The starting design is a nanobody that sits against a PilZ domain-containing protein from Betaproteobacteria, with its CDR3 loop running alongside one of the target's strands.

The target sequence is: MVNYNKDIPAKMMALQLKDPTLLYNCYMPFLEHGGLFVPTEDVFSLGEDILLAVEIADYPKRFLPTKVVWINPARTSAHRPKGVGLAFSEHESCLQAKTLIEGELGPKLRSDRVTFTL

The starting nanobody sequence is: ELQLVESGGGLVQAGGSLTVSCAASGRTINNYFMAWSRQAPGKERELVAGIWPDGDWYYADTVKGRFTISRDNAKNTLYLQMNSLKPEDTAMYYCAAADRLRGSPTVYRLYWGQGTQVTVSG

The predicted pose of the binder on its target:
Amino acid sequence: MVNYNKDIPAKMMALQLKDPTLLYNCYMPFLEHGGLFVPTEDVFSLGEDILLAVEIADYPKRFLPTKVVWINPARTSAHRPKGVGLAFSEHESCLQAKTLIEGELGPKLRSDRVTFTL
Amino acid sequence: ELQLVESGGGLVQAGGSLTVSCAASGRTINNYFMAWSRQAPGKERELVAGIWPDGDWYYADTVKGRFTISRDNAKNTLYLQMNSLKPEDTAMYYCAAADRLRGSPTVYRLYWGQGTQVTVSG
């Protein structure tokens, strides 16, 4: 049987976001369903499917089906580390993660301070 | 190379129990994060349970209290004990293993099995 499922990830990434400053810097609210930037030296392509294992604040670990939509190819400043931005989807796990992250950020969600992406 | 083969699926009545197994070959699984995912027709694949090498675990809210993940390192086999089964648990069940990529603190390669079908009637 030929499997055409393009949503089966070949890679998983881990990200721990207990530090509120790191959570703010990694969150990508400008994406349709939200997303998270993961600092990494590893190389990825736009459009890759990634299973993201994430710890948000003190909540239990979550596993999110994501897609690479952003690449910082080299560190250009203290605010732009090398890494990849992972878009959330309409998957229930992603909807829950978005709610938890935005709840933790509260007023910071509307801040104009730079992040690792925008 | 690591290969994963699931078995033990079948037809079971609602309220019943079933254990599915994932036999690993080519490498031992004792240092891998191991997991079960499932996919019902027309739905997205969902990770339902995971177990780390140190014995720490994860369960999706939809299966907590009903499913138990375990591994037997001597048999190189991962298990999922499923109790109090519901029609909503009907799915193809896939075994997964995550191995840390060499030189990476954050990235893992995923290996997937071909799946075993679980059908819950009634």

All structures and binding outcomes described here come from computation, and none has been measured. Residues are numbered sequentially along each chain, without an antibody numbering scheme.

In the binder's CDR3, Thr106, Tyr108 and Leu110 form backbone-to-backbone hydrogen bonds with target Ala14, Met12 and Ala10, respectively, much as neighbouring strands pair in a sheet. Binder Val107 rests on target Met13, Asp42 and Phe44, and binder Ser104 hydrogen bonds to that same aspartate. Nearby, binder Phe33, Leu47, Trp52 and Tyr58 gather around target Phe63. The framework also reaches target Ile8 through Arg45 and Trp112, and target His91 through Glu44 and Arg45. Each mutant is made from the incumbent, meaning the best design so far, and is compared with it.

Tyr108Ile, in CDR3, is predicted to be strongly deleterious. The tyrosine pairs its backbone with target Met12 and lays its ring against that residue, whereas the mutant cannot be placed on the target with confidence. Isoleucine is hydrophobic too, but it branches right beside the backbone and may fit poorly where a flat ring lies.

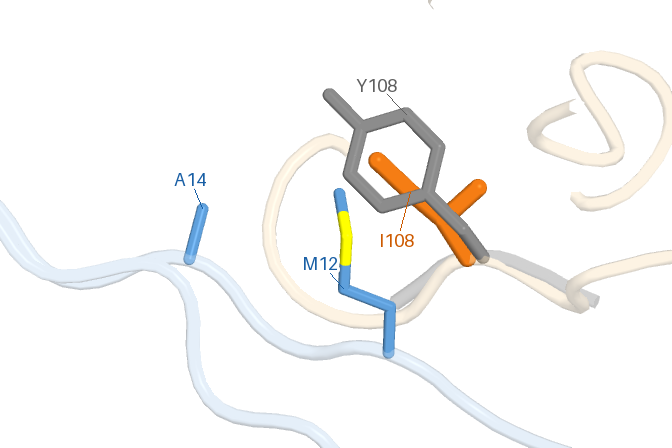
Tyr108Ile near target Met12 and Ala14, with the old side chain in gray, the new one in orange and target residues in blue. Only one of the repeated predictions is pictured each time, with dashes for its possible hydrogen bonds; a bond that most other predictions lack is treated as absent in the text.

The CDR2 replacement Tyr58Val is predicted to be deleterious. Valine still touches target Phe63, as tyrosine does, but the framework loses its contacts with target His91. A short aliphatic group probably covers the target's ring less well than another aromatic ring can.

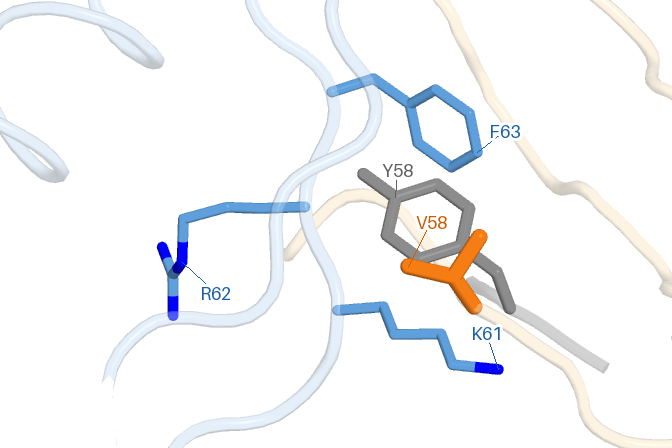
Tyr58Val beside target Lys61, Arg62 and Phe63.

For Leu110Val, in CDR3, the prediction is strongly deleterious. Leucine lies along target Pro9, Ala10, Lys11 and Met12 and reaches across to target Leu51. With valine, one carbon shorter, no reliable binding arrangement emerges, which suggests that reach matters here as well as hydrophobicity.

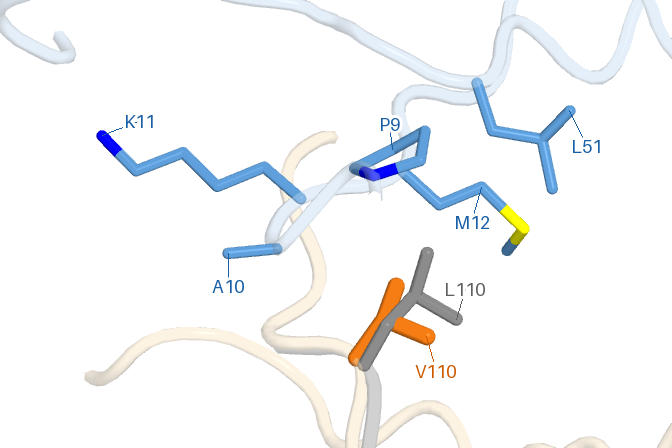
Leu110Val among target Pro9, Ala10, Lys11, Met12 and Leu51.

Ser104Arg, also in CDR3, is predicted to be highly deleterious. Serine makes a hydrogen bond to target Asp42, and arginine could in principle turn this into a salt bridge, yet the modelled complex becomes uncertain. The site may lack room for a long side chain, however complementary its charge.

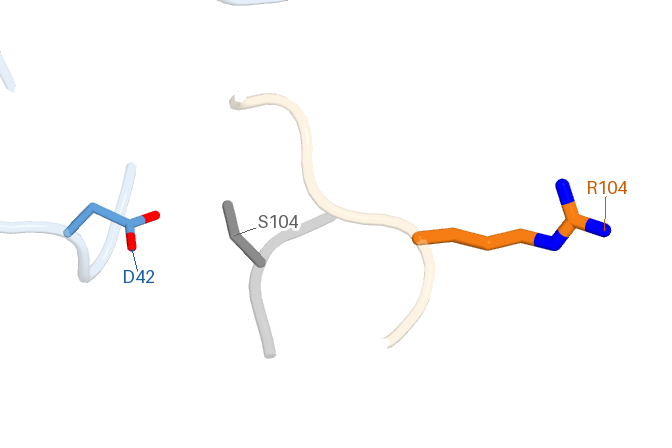
Ser104Arg near target Asp42, with the mutant laid onto the incumbent's pose.

A large deleterious effect is predicted for Ala98Val. At the base of CDR3, the alanine's methyl group touches target Met12, as do binder Phe33, Tyr108 and Leu110. The mutant has no dependable placement, plausibly because two extra methyl groups overfill an already crowded spot.

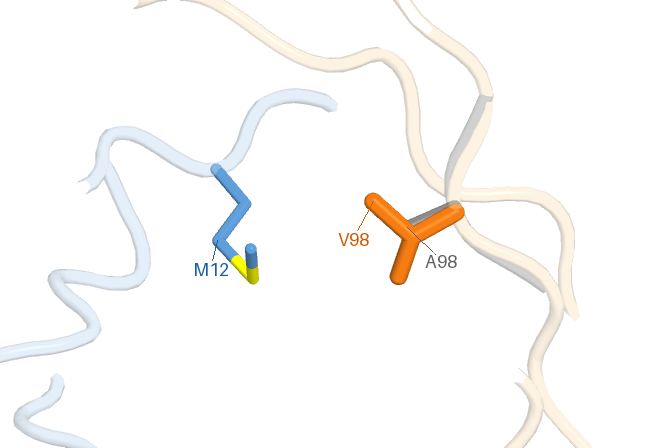
Ala98Val next to target Met12.

Asp99Thr is predicted to be neutral. Neither side chain at this CDR3 position keeps steady contact with the target, which is consistent with the lack of effect. Binder Thr106 gains a hydrogen bond to target Thr40 without any clear advantage, and the starting design remains the incumbent.

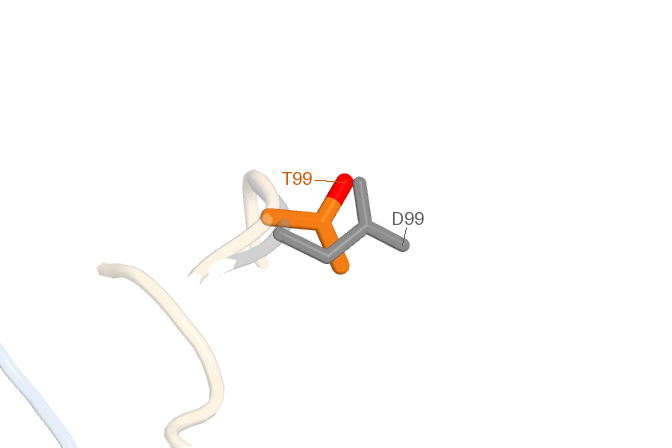
Asp99Thr, with no target residue close enough to be drawn.

Tyr108Ala is predicted to be deleterious. Alanine preserves the backbone hydrogen bond with target Met12 but gives up the packing against it, so the ring appears to contribute in its own right. The penalty is smaller than with isoleucine, suggesting that a gap is easier to tolerate here than an ill-fitting shape.

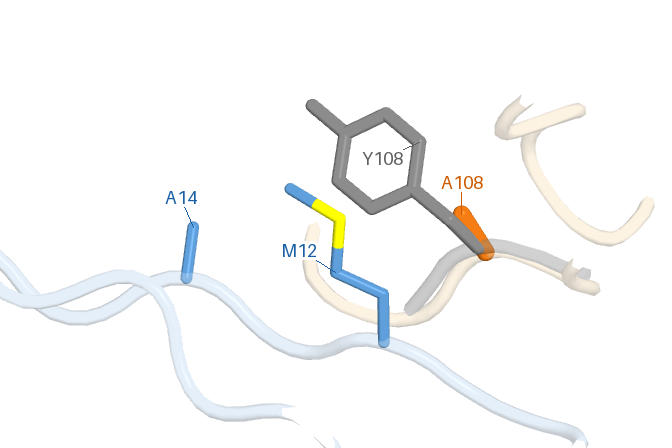
Tyr108Ala alongside target Met12 and Ala14.

The double mutant Ser104His+Leu110Asp is predicted to be severely deleterious. It alters both the hydrogen-bonding partner of target Asp42 and the side chain that reaches target Leu51, and it yields no trustworthy complex. Putting a carboxylate in a largely nonpolar site is likely to be costly, but its share cannot be separated from that of the histidine.

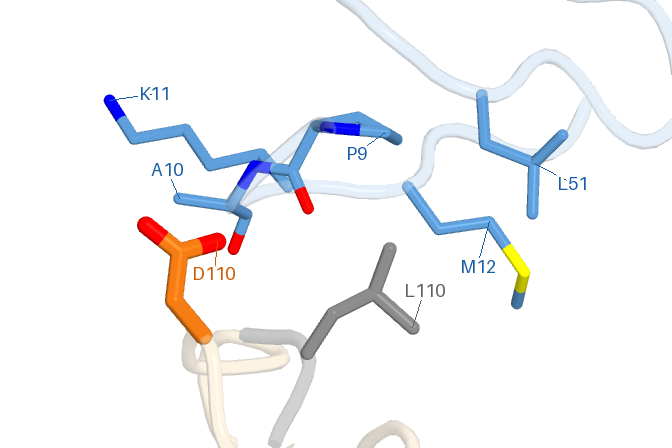
Leu110Asp laid onto the incumbent's pose, with target Pro9 through Met12 and Leu51.

Leu110Gln comes with a strongly deleterious prediction. Leucine's contacts with target Pro9 through Met12 and Leu51 give way to an uncertain binding mode. Glutamine has ample length and no charge, so its polar amide is a likely difficulty: it would have to shed water to occupy the leucine's place.

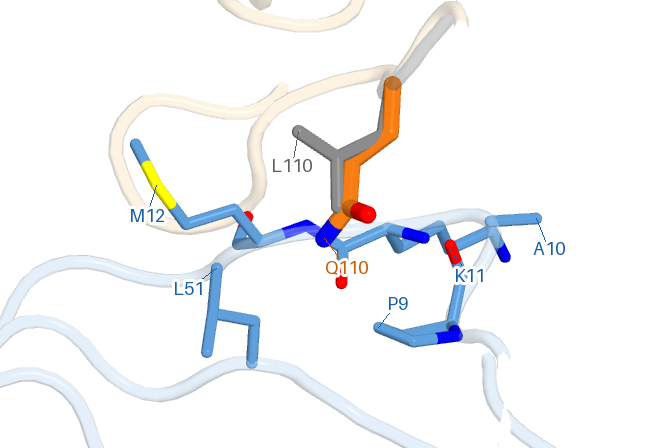
Leu110Gln superimposed on the incumbent's pose, near target Pro9 through Met12 and Leu51.

In CDR2, Trp52Val+Tyr58Met is predicted to be deleterious. Tryptophan leans on target Lys61 and Phe63, while valine makes no lasting contact. Methionine still meets target Phe63, and binder Arg45 loses its hydrogen bond to target His91. The missing tryptophan surface is a plausible cause, though either replacement could contribute.

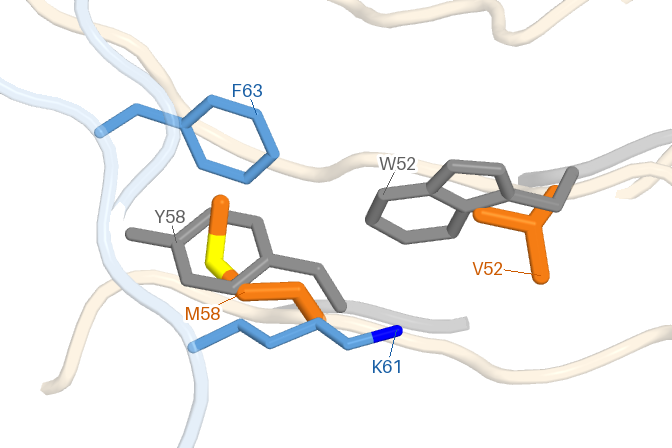
Trp52Val+Tyr58Met facing target Lys61 and Phe63.

Phe33His+Tyr108Trp is predicted to be strongly deleterious. Both original residues touch target Met12, and the phenylalanine, in CDR1, also touches target Phe63. The mutant brings a more polar ring and a larger ring into this shared space, and its position on the target is unresolved. The pair does not reveal which change matters more.

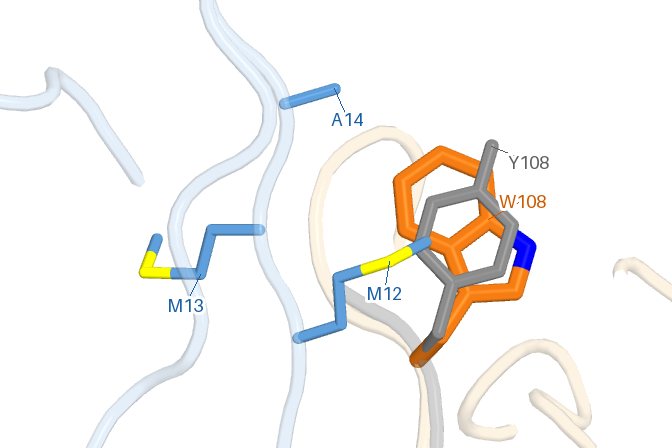
Tyr108Trp beside target Met12, Met13 and Ala14.

Phe33Thr is predicted to be strongly beneficial, and this mutant becomes the incumbent. Threonine keeps the contact with target Phe63 but drops the one with target Met12. Elsewhere, binder Leu47 now meets target Leu51 and binder Tyr58 meets target Arg62, while the framework lets go of target His91. One reading is that the bulky phenylalanine props the surfaces apart, and a smaller residue lets its neighbours settle onto the target.

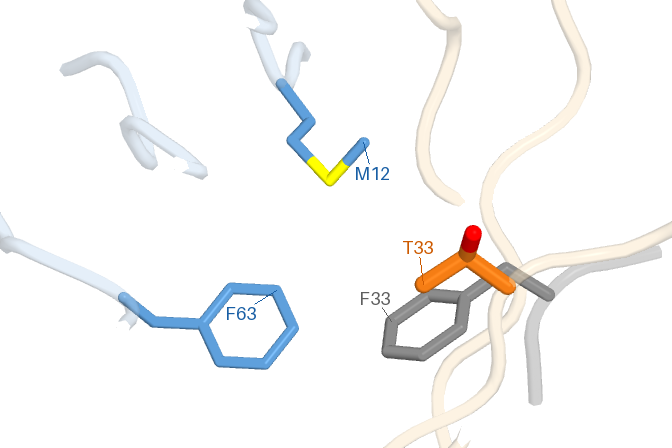
Phe33Thr with target Met12 and Phe63.

For Trp57Thr+Thr106Asn the prediction is beneficial, and both replacements are carried forward. Asparagine retains the threonine's backbone pairing with target Ala14, packs against that residue and adds hydrogen bonds to the backbones of target Ala14 and Pro39. Binder Thr33 picks up target Met12, while binder Leu47 loses target Leu51. An amide is well suited to exposed backbone groups and may explain the gain. Position 57 in CDR2 has no steady target contact before or after, but an indirect contribution cannot be excluded.

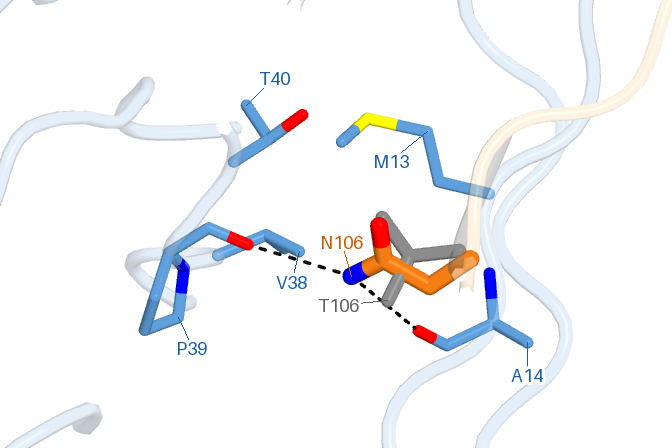
Thr106Asn among target Met13, Ala14, Val38, Pro39 and Thr40.

Asp99Glu is predicted to be beneficial and joins the incumbent. The side chain grows by one methylene group, keeps its charge and still has no persistent contact with the target. Binder Leu47 regains target Leu51, and binder Asn106 loses its extra hydrogen bond to target Ala14. These small shifts do not explain the improvement.

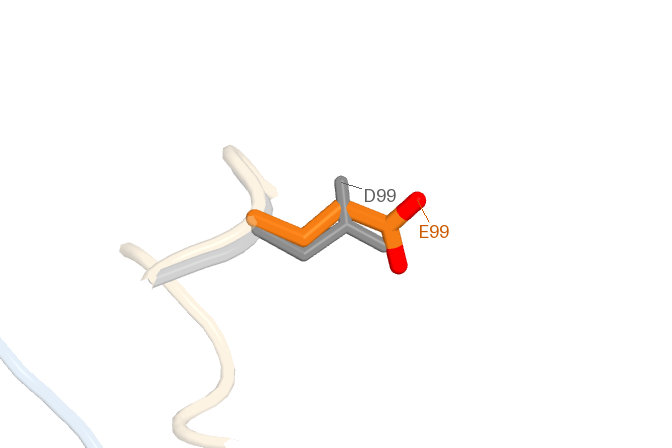
Asp99Glu, with no target residue within drawing distance.

A strongly deleterious effect is predicted for Thr33Met. Threonine touches target Met12 and Phe63, whereas methionine touches only the latter. Binder Asn106 recovers its extra hydrogen bond, but binder Leu47 parts from target Leu51, and target Lys61 loses both a salt bridge to binder Asp54 and packing with binder Asp56. As with phenylalanine, a large residue here seems to keep the surrounding surface from seating well.

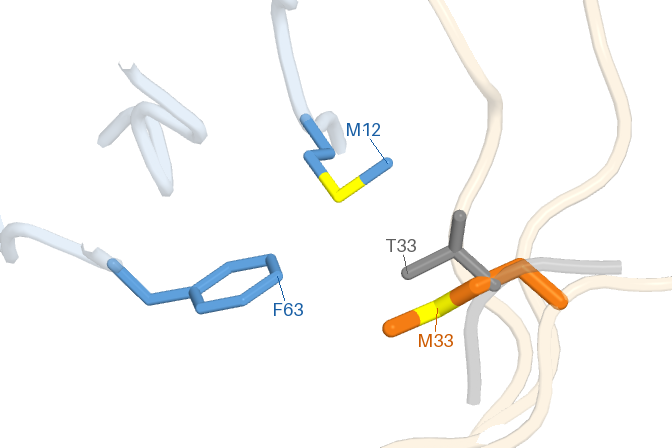
Thr33Met near target Met12 and Phe63.

The CDR3 pair Arg109Met+Leu110Val is predicted to be deleterious. Arginine only grazes target Ala10, and methionine gains packing against target Lys11. Valine keeps the backbone bond to target Ala10 but falls short of target Pro9 and Leu51, and binder Trp112 also loses its hold on that proline. New contacts elsewhere, including binder Arg45 against target Asn5, apparently do not compensate.

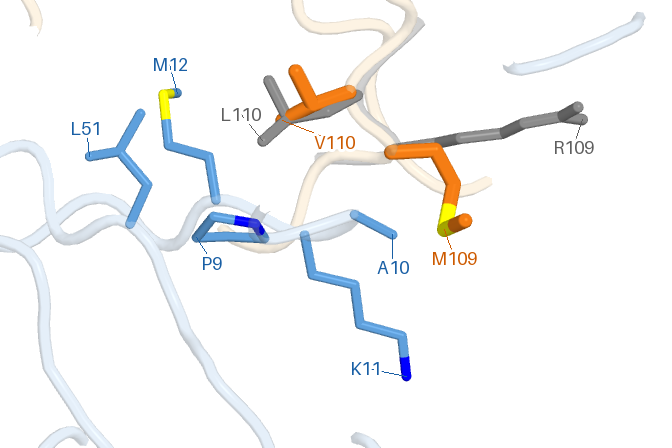
Arg109Met+Leu110Val along target Pro9 through Met12 and Leu51.

Trp52Phe+Asp56Ser is predicted to be neutral, so the incumbent stays. Phenylalanine maintains the tryptophan's contacts with target Lys61 and Phe63, though not with target Arg62. Serine merely brushes target Lys61, where aspartate forms a salt bridge. Unless the two effects cancel, a smaller aromatic ring seems sufficient and this salt bridge dispensable, as charge pairs exposed to water often are.

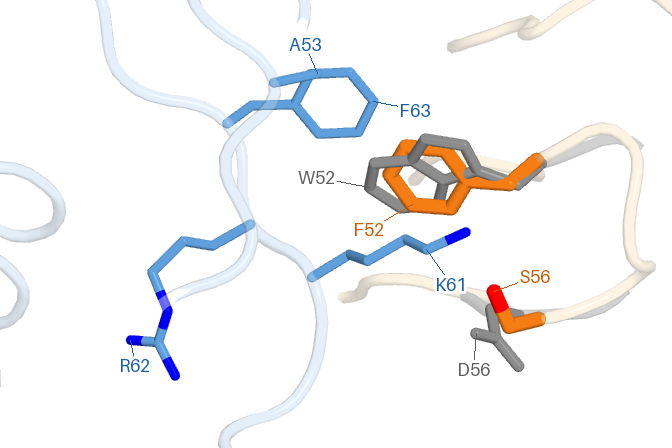
Trp52Phe+Asp56Ser beside target Ala53, Lys61, Arg62 and Phe63.

Val107Arg, in CDR3, is predicted to be highly deleterious. Valine nestles against target Met13, Asp42 and Phe44. Arginine keeps the latter two contacts and forms a salt bridge with the aspartate, but it loses the methionine and brings positive charge close to target Lys11. Repulsion and poorer nonpolar packing probably outweigh the new charge pair.

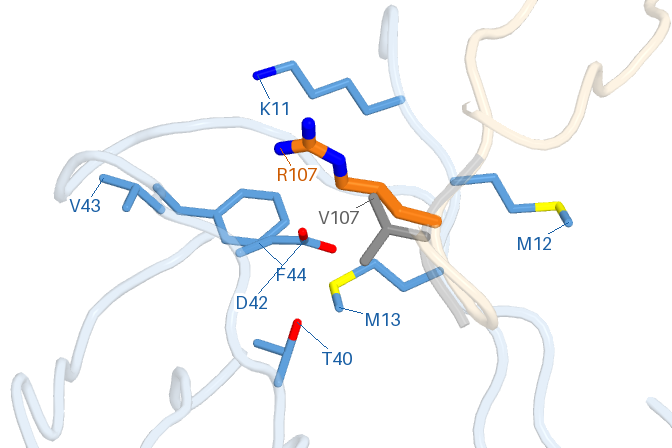
Val107Arg with nearby target residues including Lys11, Met13, Asp42 and Phe44.

Leu110Val, made alone on the present incumbent, is predicted to be deleterious. Valine holds the backbone bond and the packing along target Ala10 to Met12, but loses target Pro9 and Leu51. The penalty is milder than in the starting design, perhaps because the rest of the interface now holds the binder in place. Leucine is favored in both settings.

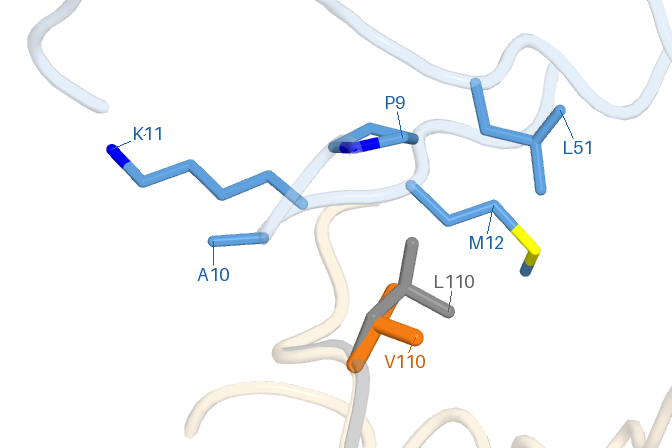
Leu110Val against target Pro9, Ala10, Lys11, Met12 and Leu51.

The best design of the series is Phe33Thr+Trp57Thr+Asp99Glu+Thr106Asn. Its interface is modelled with confidence, and together the replacements are predicted to be strongly beneficial relative to the start.

Its sequence is: ELQLVESGGGLVQAGGSLTVSCAASGRTINNYTMAWSRQAPGKERELVAGIWPDGDTYYADTVKGRFTISRDNAKNTLYLQMNSLKPEDTAMYYCAAAERLRGSPNVYRLYWGQGTQVTVSG

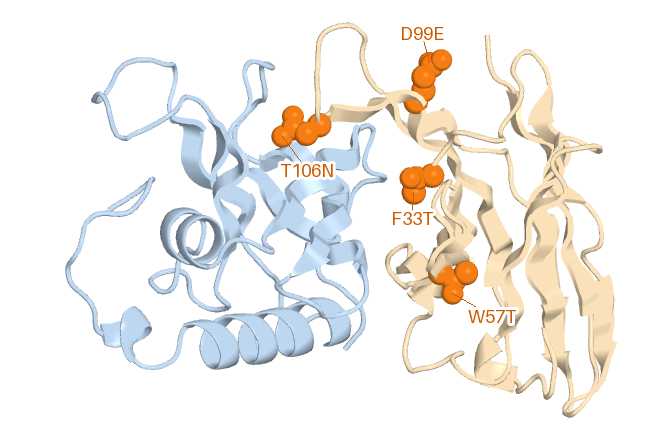
The whole final complex, with the target in pale blue, the binder in pale orange and the side chains that differ from the start as orange spheres.

Against this target, the predictions favor a CDR3 that pairs its backbone with target Ala10, Met12 and Ala14 and supports that pairing with closely fitting side chains. On the binder, this means a leucine at 110 that reaches target Pro9 and Leu51, a tyrosine at 108 and a small alanine at 98 against target Met12, a compact nonpolar residue at 107, and a small hydrogen bond donor at 104 facing target Asp42. Asparagine at 106 is favored in combination with threonine at 57, and glutamate at 99 is favored for reasons the contacts leave open.

Around target Phe63, the predictions favor aromatic rings at binder positions 52 and 58 and a small residue such as threonine at 33. They argue against bulk at 33 or 98, against a shorter or polar side chain at 110, and against removing the ring at 108. They also disfavor arginine at 104 or 107 despite the nearby target Asp42, where a close fit appears to count for more than an opposite charge.